# Reading swaps in a nanobody against a CopY family regulator

An arginine stands out from a loop of the target, a CopY family transcriptional regulator from Actinomycetes. Its side chain offers a binder two kinds of surface: a hydrocarbon stem to lean on and a charged tip that donates hydrogen bonds.

Target sequence: MRRLGELEAEIMDRLWRWKRPATVREIVDDINKERPLAYTTVMTVANILYNKGWLLREKQGRAWAYSPVRTREQYAAALMEDALGASEDHPAAFAHFVEQMSPEEVSALRQALRKAGLKDHF

Starting nanobody (VHH): QGQLVESGGGLVQPGGSLRLSCADAGDSISNSLVAWYRQAPGKERELVARIFLDGTLIYADFVKGRFTISRDNAKSTLYLQMNSLKPEDTAMYYCARHDLRRGGDGYTIYWGQGTRVTVSA

Backbone model:
């Protein structure tokens, strides 16, 4: 899975934070608080994300309102899966990954494995 | 798996209520992006309500608080409670789920066969 480009990430970040459908106008107006971008530029990239299956869209009055298909966490998991594919030694990659974790993150990982029906008695 | 089965449609008077159900033989509804859509005669299919994977709910503007989408994960069943029904709600109602493709982007949509709702005096 390909990492999101800069504008793609700016669009997705807002949709993930807002937790509601949003029009291109709403997205453009918020991005423009930080840097100028044309409406048509944002519209084009939103359509690219829609065609890739990262966004759903539905009519809201006369405009399309976009919603994310995947959560931010599912995006992160997809990036992790792709990064793991670069390794020829998955156990070693996991060991290095876990070494950098905080105790809170380790606890969360143990709970995720338990929920998935995996034993944590190794 | 395209085994979504809707039920609960029927004929109802304006102002009345119906509860639609969508069942799946598998456990796919609990881990899927799920929605209700509707299609009136001569019109394009339109979103009614959706439950996102993080539990966020959205409704189409025309719902105006009259409908409630919910999910029972233990029964792998999606519901649409429809209150204060109007003649313009007359349509075929479809359950849909979106399965995410692993290791990539995109999704596959699975549709039910639909259940008919008719609102008339």
């Amino acid at each position: 899975m390909r990492r999101l480009g800069e504008l793609e990430a700016e669009i997705m970040d807002r949709l993930w934070r807002w937790k509601r459908p949003a029009t291109v106008r709403e997205i453009v107006d918020d991005i423009n608080k930080e840097r100028p971008l044309a409406y048509t530029t944002v519209m084009t990239v939103a359509n690219i994300l829609y065609n890739k299956g990262w966004l759903l869209r539905e009519k809201q009055g006369r405009a399309w309102a976009y919603s994310p298909v995947r959560t931010r966490e599912q995006y992160a998991a997809a990036l992790m899966e792709d990064a793991l594919g670069a390794s020829e030694d998955h156990p070693a990659a996991f060991a290095h990954f876990v070494e950098q974790m905080s105790p809170e993150e380790v606890s969360a990982l143990r709970q995720a494995l338990r929920k998935a029906g995996l034993k944590d008695h190794f | 798996q395209g085994q979504l089965v809707e039920s609960g449609g029927g004929l109802v008077q304006p102002g009345g209520s119906l509860r639609l159900s969508c069942a799946d033989a598998g456990d796919s509804i609990s881990n899927s992006l799920v929605a209700w859509y509707r299609q009136a005669p001569g019109k394009e299919r339109e979103l009614v309500a959706r439950i996102f994977l993080d539990g966020t709910l959205i409704y189409a503007d025309f719902v105006k608080g009259r409908f409630t989408i919910s999910r029972d994960n233990a029964k792998s069943t999606l519901y649409l409670q429809m209150n204060s029904l109007k003649p313009e709600d007359t349509a075929m109602y479809y359950c849909a789920r979106h399965d995410l493709r692993r290791g990539g982007d995109g999704y596959t949509i699975y549709w039910g066969q639909g259940t008919r709702v008719t609102v008339s005096a």

Every structure and outcome here is a computer prediction, with nothing measured at the bench. Residues are numbered sequentially along each chain, not by an antibody scheme. Swaps are always in the nanobody, and each mutant is compared with its parent, the best design up to that point.

## Arg101Lys

Does it matter which positive residue occupies position 101 of CDR3?

Prediction: Arg101Lys is about as likely to bind as the parent, by the model. Both residues hydrogen-bond to target Arg70 through the backbone, which probably explains why the side chains are interchangeable. The parent stays.

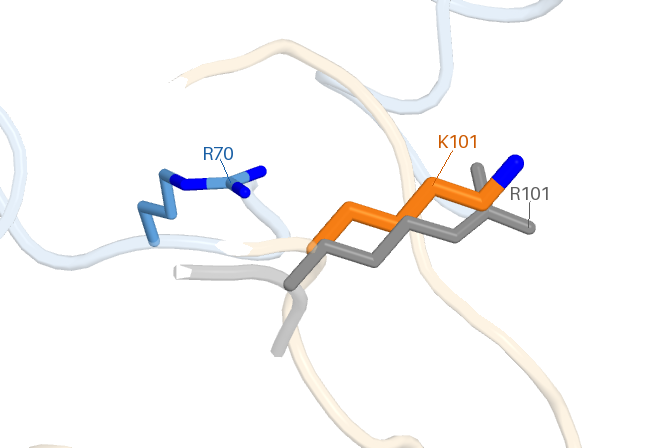
Arg101Lys beside target Arg70, with the old side chain gray, the new one orange and the target blue. Dashes in these pictures mark polar contacts in a single prediction; the text counts only contacts that most of the models share.

## Phe52Thr/Tyr107Leu

What happens when CDR2 and CDR3 each give up an aromatic ring?

Prediction: Phe52Thr/Tyr107Leu is predicted to destabilize the complex severely. In the parent, Phe52 rests against target Ser67, while Tyr107 covers target Gly53, Leu56 and Val69. The mutant cannot be placed reliably, so its contacts are unknown. Lost packing is a plausible cause, but neither swap can be blamed separately, and both are dropped.

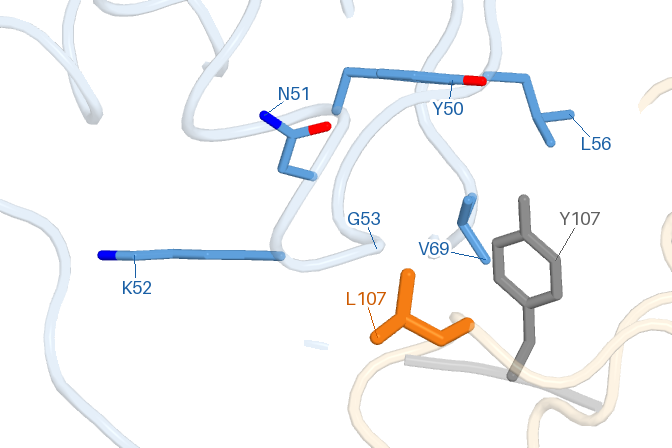
Tyr107Leu among target residues including Gly53, Leu56 and Val69.

## Asp105Ile/Tyr107Asp

Can CDR3 carry a hydrophobic residue at 105 and its acid at 107?

Prediction: By the model, Asp105Ile/Tyr107Asp is less likely to bind. The parent's Asp105 lies against target Lys52 and Trp54, and no dependable structure shows what the replacements do. A carboxylate at 107 would seem ill suited to the nonpolar target residues Leu56 and Val69, although the pair does not isolate that effect. Neither swap is kept.

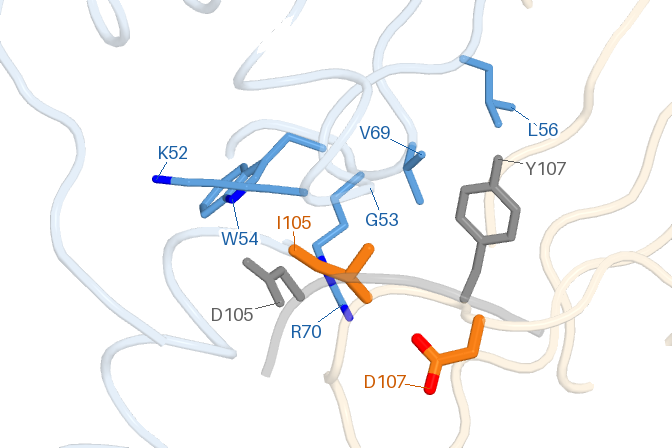
Asp105Ile/Tyr107Asp with target Lys52, Gly53, Trp54, Leu56, Val69 and Arg70.

## Asp105Gly

What if position 105 has no side chain at all?

Prediction: Asp105Gly leaves the predicted stability essentially unchanged. Where aspartate presses on target Lys52 and Trp54, glycine only grazes them, along with Met1 and Arg70. The aspartate's packing therefore appears to contribute little in this parent, which is retained.

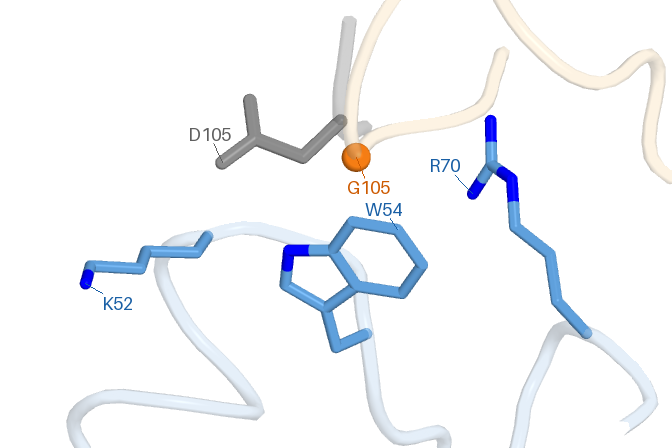
Asp105Gly near target Lys52, Trp54 and Arg70.

## Tyr59Glu

How does an acid fare in place of the tyrosine at the end of CDR2?

Prediction: Tyr59Glu is predicted to stabilize the complex. Neither residue makes a lasting contact with the target. Elsewhere, binder Leu53 leaves target Gln74 and binder Asp54 leaves target Thr71, so the contacts do not explain the gain. This mutant becomes the parent.

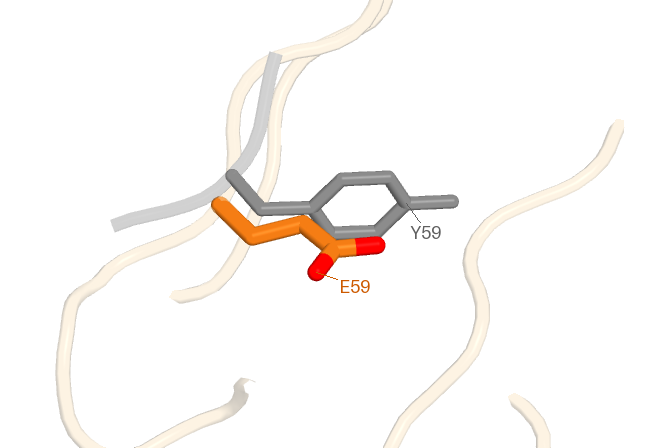
Tyr59Glu, with no target residue near enough to be drawn.

## Asp105Met

Does a long, flexible, nonpolar side chain suit position 105?

Prediction: Asp105Met makes the nanobody less likely to bind, by the model. In the current parent, Asp105 hydrogen-bonds to target Trp54 as well as resting on it. Methionine spreads across target Met1, Trp54 and Arg70 and makes a backbone hydrogen bond to Arg70, but the bond to Trp54 disappears. Since glycine was tolerated in the earlier parent, added bulk may matter as much as the missing bond. Asp105 stays.

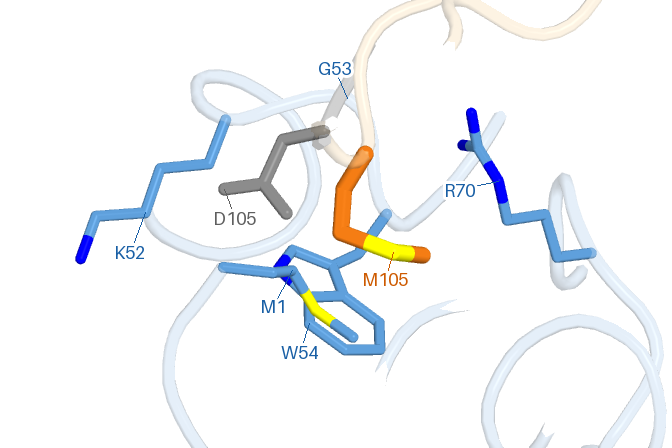
Asp105Met with target Met1, Lys52, Gly53, Trp54 and Arg70.

## Thr56Glu

What comes of putting a negative charge near a target lysine?

Prediction: The expected effect of Thr56Glu is to destabilize the complex. Thr56, in CDR2, only brushes target Lys19 and Arg20. Glutamate forms a salt bridge with Lys19, and binder Tyr37 gains contact with target Glu58. These additions do not account for the loss, though an exposed salt bridge often fails to repay the cost of stripping water from its charges. The swap is discarded.

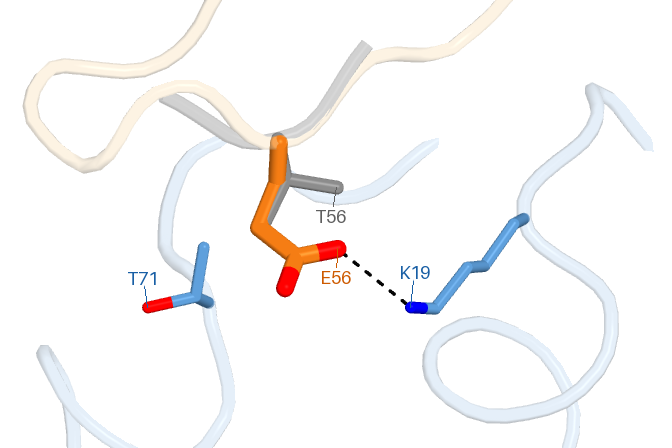
Thr56Glu near target Lys19 and Thr71, with the old binder laid onto the new pose.

## Leu53Glu/Leu100Ile

Two binder leucines lean on target Arg70, so what follows from changing both?

Prediction: Leu53Glu/Leu100Ile makes no appreciable difference to the modelled likelihood of binding. In CDR3, Ile100 preserves the packing on Arg70. In CDR2, Glu53 trades it for a hydrogen bond to target Gln74, while binder Arg101 loses its backbone bond to Arg70. Gains and losses may cancel, and the parent keeps both leucines.

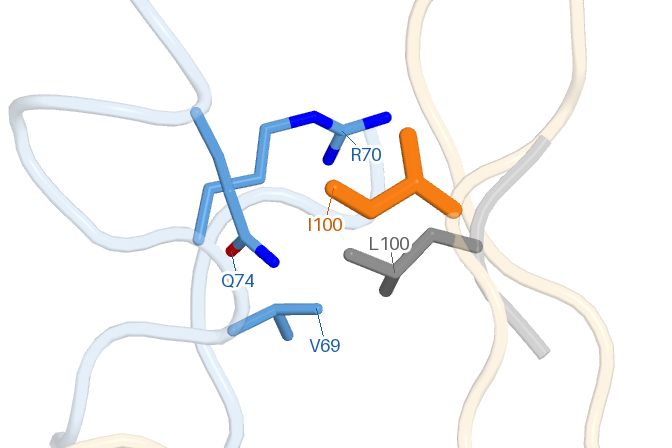
Leu100Ile beside target Val69, Arg70 and Gln74.

## Tyr107Val

How does a small, branched side chain compare with the ring at 107?

Prediction: Tyr107Val is predicted to stabilize the complex greatly. Valine holds on to target Gly53 and Leu56 but gives up Val69, and the nanobody shifts on the target. Framework residues Tyr37 and Glu44 now meet target Glu58 and Lys59, respectively, as binder Leu47 leaves Glu58. Binder Arg50 exchanges its contact with target Leu56 and its salt bridge to Glu58 for a hydrogen bond to Ser67.

A compact side chain may let the whole binding face settle differently, so the benefit could lie well away from the swap. Val107 is carried forward.

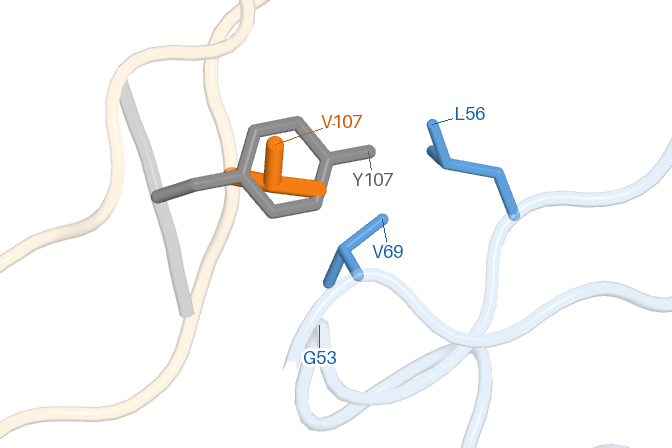
Tyr107Val with target Gly53, Leu56 and Val69.

## Gly103Leu

What does a leucine do in place of a CDR3 glycine?

Prediction: With Gly103Leu, the complex is expected to be about as stable as before. Glycine's backbone hydrogen bond to target Arg2 gives way to leucine packing against Met1, Trp54 and Arg70. Binder Tyr37 adds a hydrogen bond to target Glu58, binder Arg50 reaches target Val69, and the backbone bond with target Lys52 passes from binder Gly106 to Gly104. The extra contact brings no predicted advantage, and Gly103 remains.

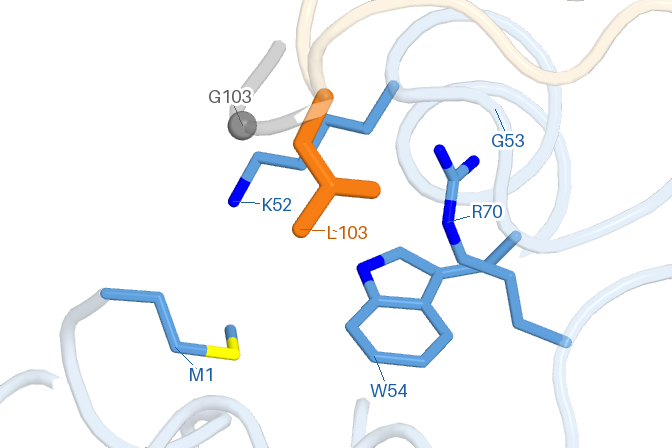
Gly103Leu near target Met1, Trp54 and Arg70, with the old binder superimposed on the new pose.

## Arg101Pro/Ile109Thr

How does CDR3 respond to a proline together with a smaller, more polar residue at 109?

Prediction: Arg101Pro/Ile109Thr is more likely to bind, by the model. Position 101 only skims target Arg70 before and after, and Thr109 touches target Leu56 more lightly than isoleucine does. The gains appear elsewhere: binder Tyr37 hydrogen-bonds to target Glu58, and binder Val107 extends its packing to target Val69. Proline may steady the loop by restricting its backbone, but neither swap is tested alone. Both enter the parent.

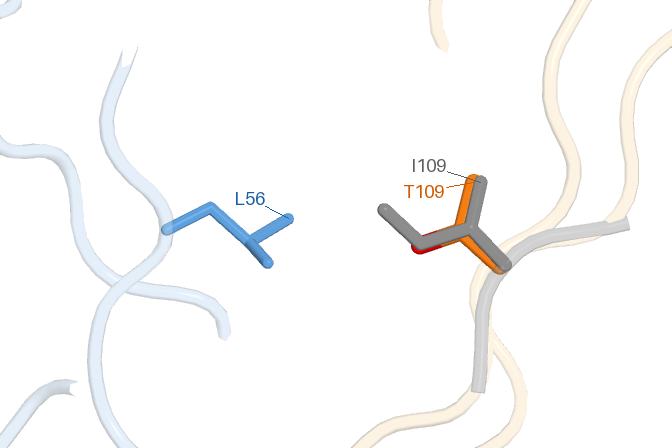
Ile109Thr next to target Leu56.

## Arg50Trp

Can a large aromatic residue take over from the arginine at the start of CDR2?

Prediction: Arg50Trp is far less likely to bind, by the model. Arg50 hydrogen-bonds to target Ser67 and the backbone of Pro68, whereas the mutant finds no convincing placement. A rigid indole probably cannot reproduce the reach and hydrogen bonding of arginine, and it may crowd the interface. Arg50 is kept.

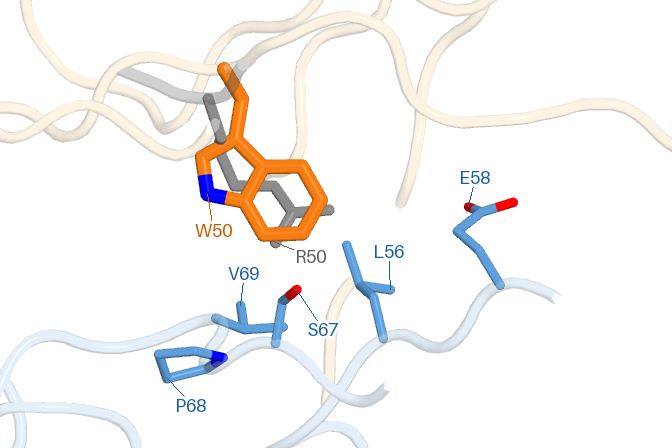
Arg50Trp with target Leu56, Glu58, Ser67, Pro68 and Val69.

## Phe52Leu/Val107Ile

What is the effect of resizing two hydrophobic residues at once?

Prediction: Phe52Leu/Val107Ile is predicted to destabilize the complex sharply. In this parent, Phe52 lies across target Val69, Arg70 and Thr71, but leucine makes only glancing contact with Ser67 and Pro68. Ile107 retains target Gly53 and Val69 while losing Leu56.

Binder Leu47 and Arg50 return to target Glu58, the Arg50 bond to target Ser67 breaks, and the packing made by binder Tyr37 and Glu44 is lost. This resembles the arrangement before Tyr107Val. The pair alone cannot show which swap is responsible, and the parent stands.

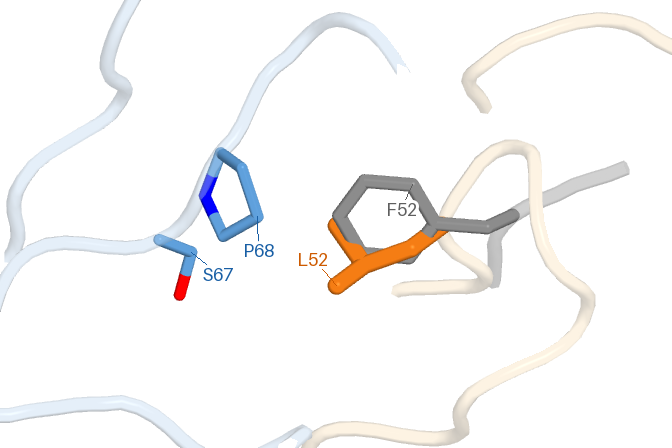
Phe52Leu from the double mutant near target Ser67 and Pro68, with the old binder laid onto the new pose.

## Phe52Leu

What does the same swap at 52 do with Val107 left in place?

Prediction: On its own, Phe52Leu is also much less likely to bind, by the model. Leucine again abandons target Val69, Arg70 and Thr71 and scarcely reaches Ser67 and Pro68. Binder Arg50 loses its hydrogen bonds to those last two residues and pairs with target Glu58. Binder Leu33 and Leu47 pick up target Leu56 and Glu58, respectively, and binder Glu44 leaves target Lys59.

This swap is thus enough for a large predicted loss, suggesting that the flat ring provides a fit that hydrophobicity alone does not. Phe52 stays.

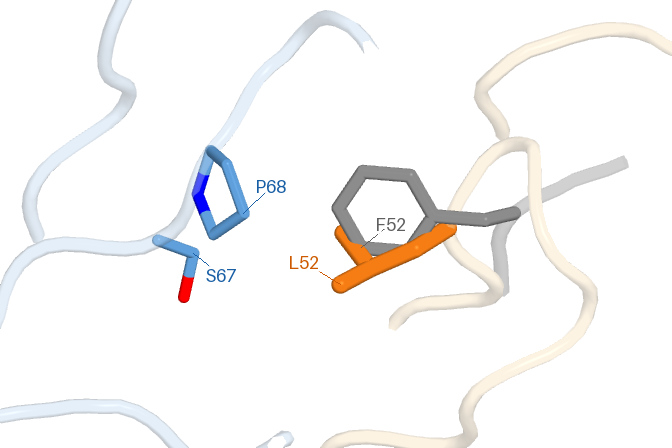
Phe52Leu alone near target Ser67 and Pro68, with the old binder overlaid on the new pose.

## Phe52Asn/Ile58Ala

What if CDR2 becomes polar at 52 and smaller at 58?

Prediction: Strong destabilization is predicted for Phe52Asn/Ile58Ala. Besides the Phe52 ring, the mutant gives up Ile58, which nestles against target Lys19, Arg20 and Pro68. Its position on the target is too uncertain to describe. Removing two packing surfaces is a reasonable explanation, although the share due to Ile58Ala is unknown. Neither swap is adopted.

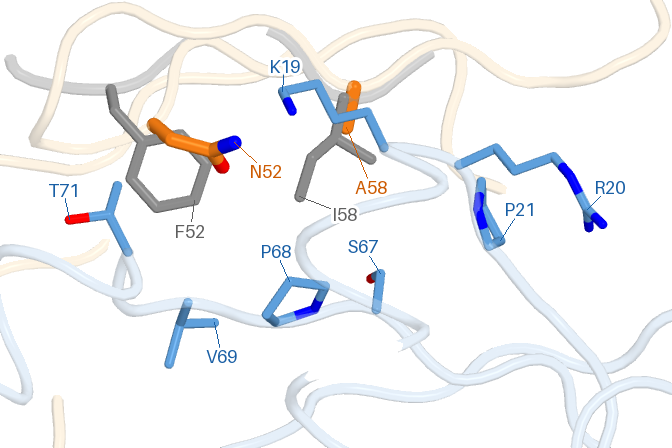
Phe52Asn/Ile58Ala laid onto the parent's pose, with target residues including Lys19, Arg20, Pro68 and Val69.

## The resulting design

The best design overall is Tyr59Glu/Arg101Pro/Tyr107Val/Ile109Thr. By the model, it is far more likely to bind than the starting nanobody, and its interface is predicted with confidence.

Final sequence: QGQLVESGGGLVQPGGSLRLSCADAGDSISNSLVAWYRQAPGKERELVARIFLDGTLIEADFVKGRFTISRDNAKSTLYLQMNSLKPEDTAMYYCARHDLPRGGDGVTTYWGQGTRVTVSA

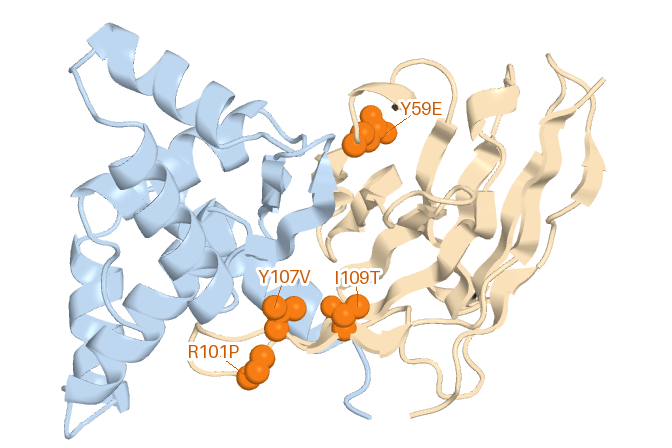
The whole final complex, with the target pale blue, the binder pale orange and the side chains that differ from the start as orange spheres.

## What does this target want from a binder?

The predictions favor closely fitted nonpolar packing around target Leu56, Val69 and the stem of Arg70. That means an aromatic ring at binder position 52 and a compact valine at 107, with Leu33 and Leu100 alongside. They also favor arginine at 50, hydrogen-bonded to target Ser67 and Pro68.

Polar contacts surround this core in the final model. The backbone of binder residues 104 to 106 bonds to target Lys52, Trp54 and Arg70, and framework Tyr37 bonds to target Glu58. Binder Asp61 and Arg102 form salt bridges with target Arg20 and Glu81, respectively, though no swap tests them. Glu59, which ends up bonded backbone to backbone with target Lys19, is favored over tyrosine, and Pro101 and Thr109 are favored as a pair.

The predictions argue against removing the ring at 52, and against tryptophan at 50, methionine at 105 or glutamate at 56. An added salt bridge or a wider patch of contact is not enough by itself, so each swap is best judged by how the whole nanobody is predicted to sit afterward.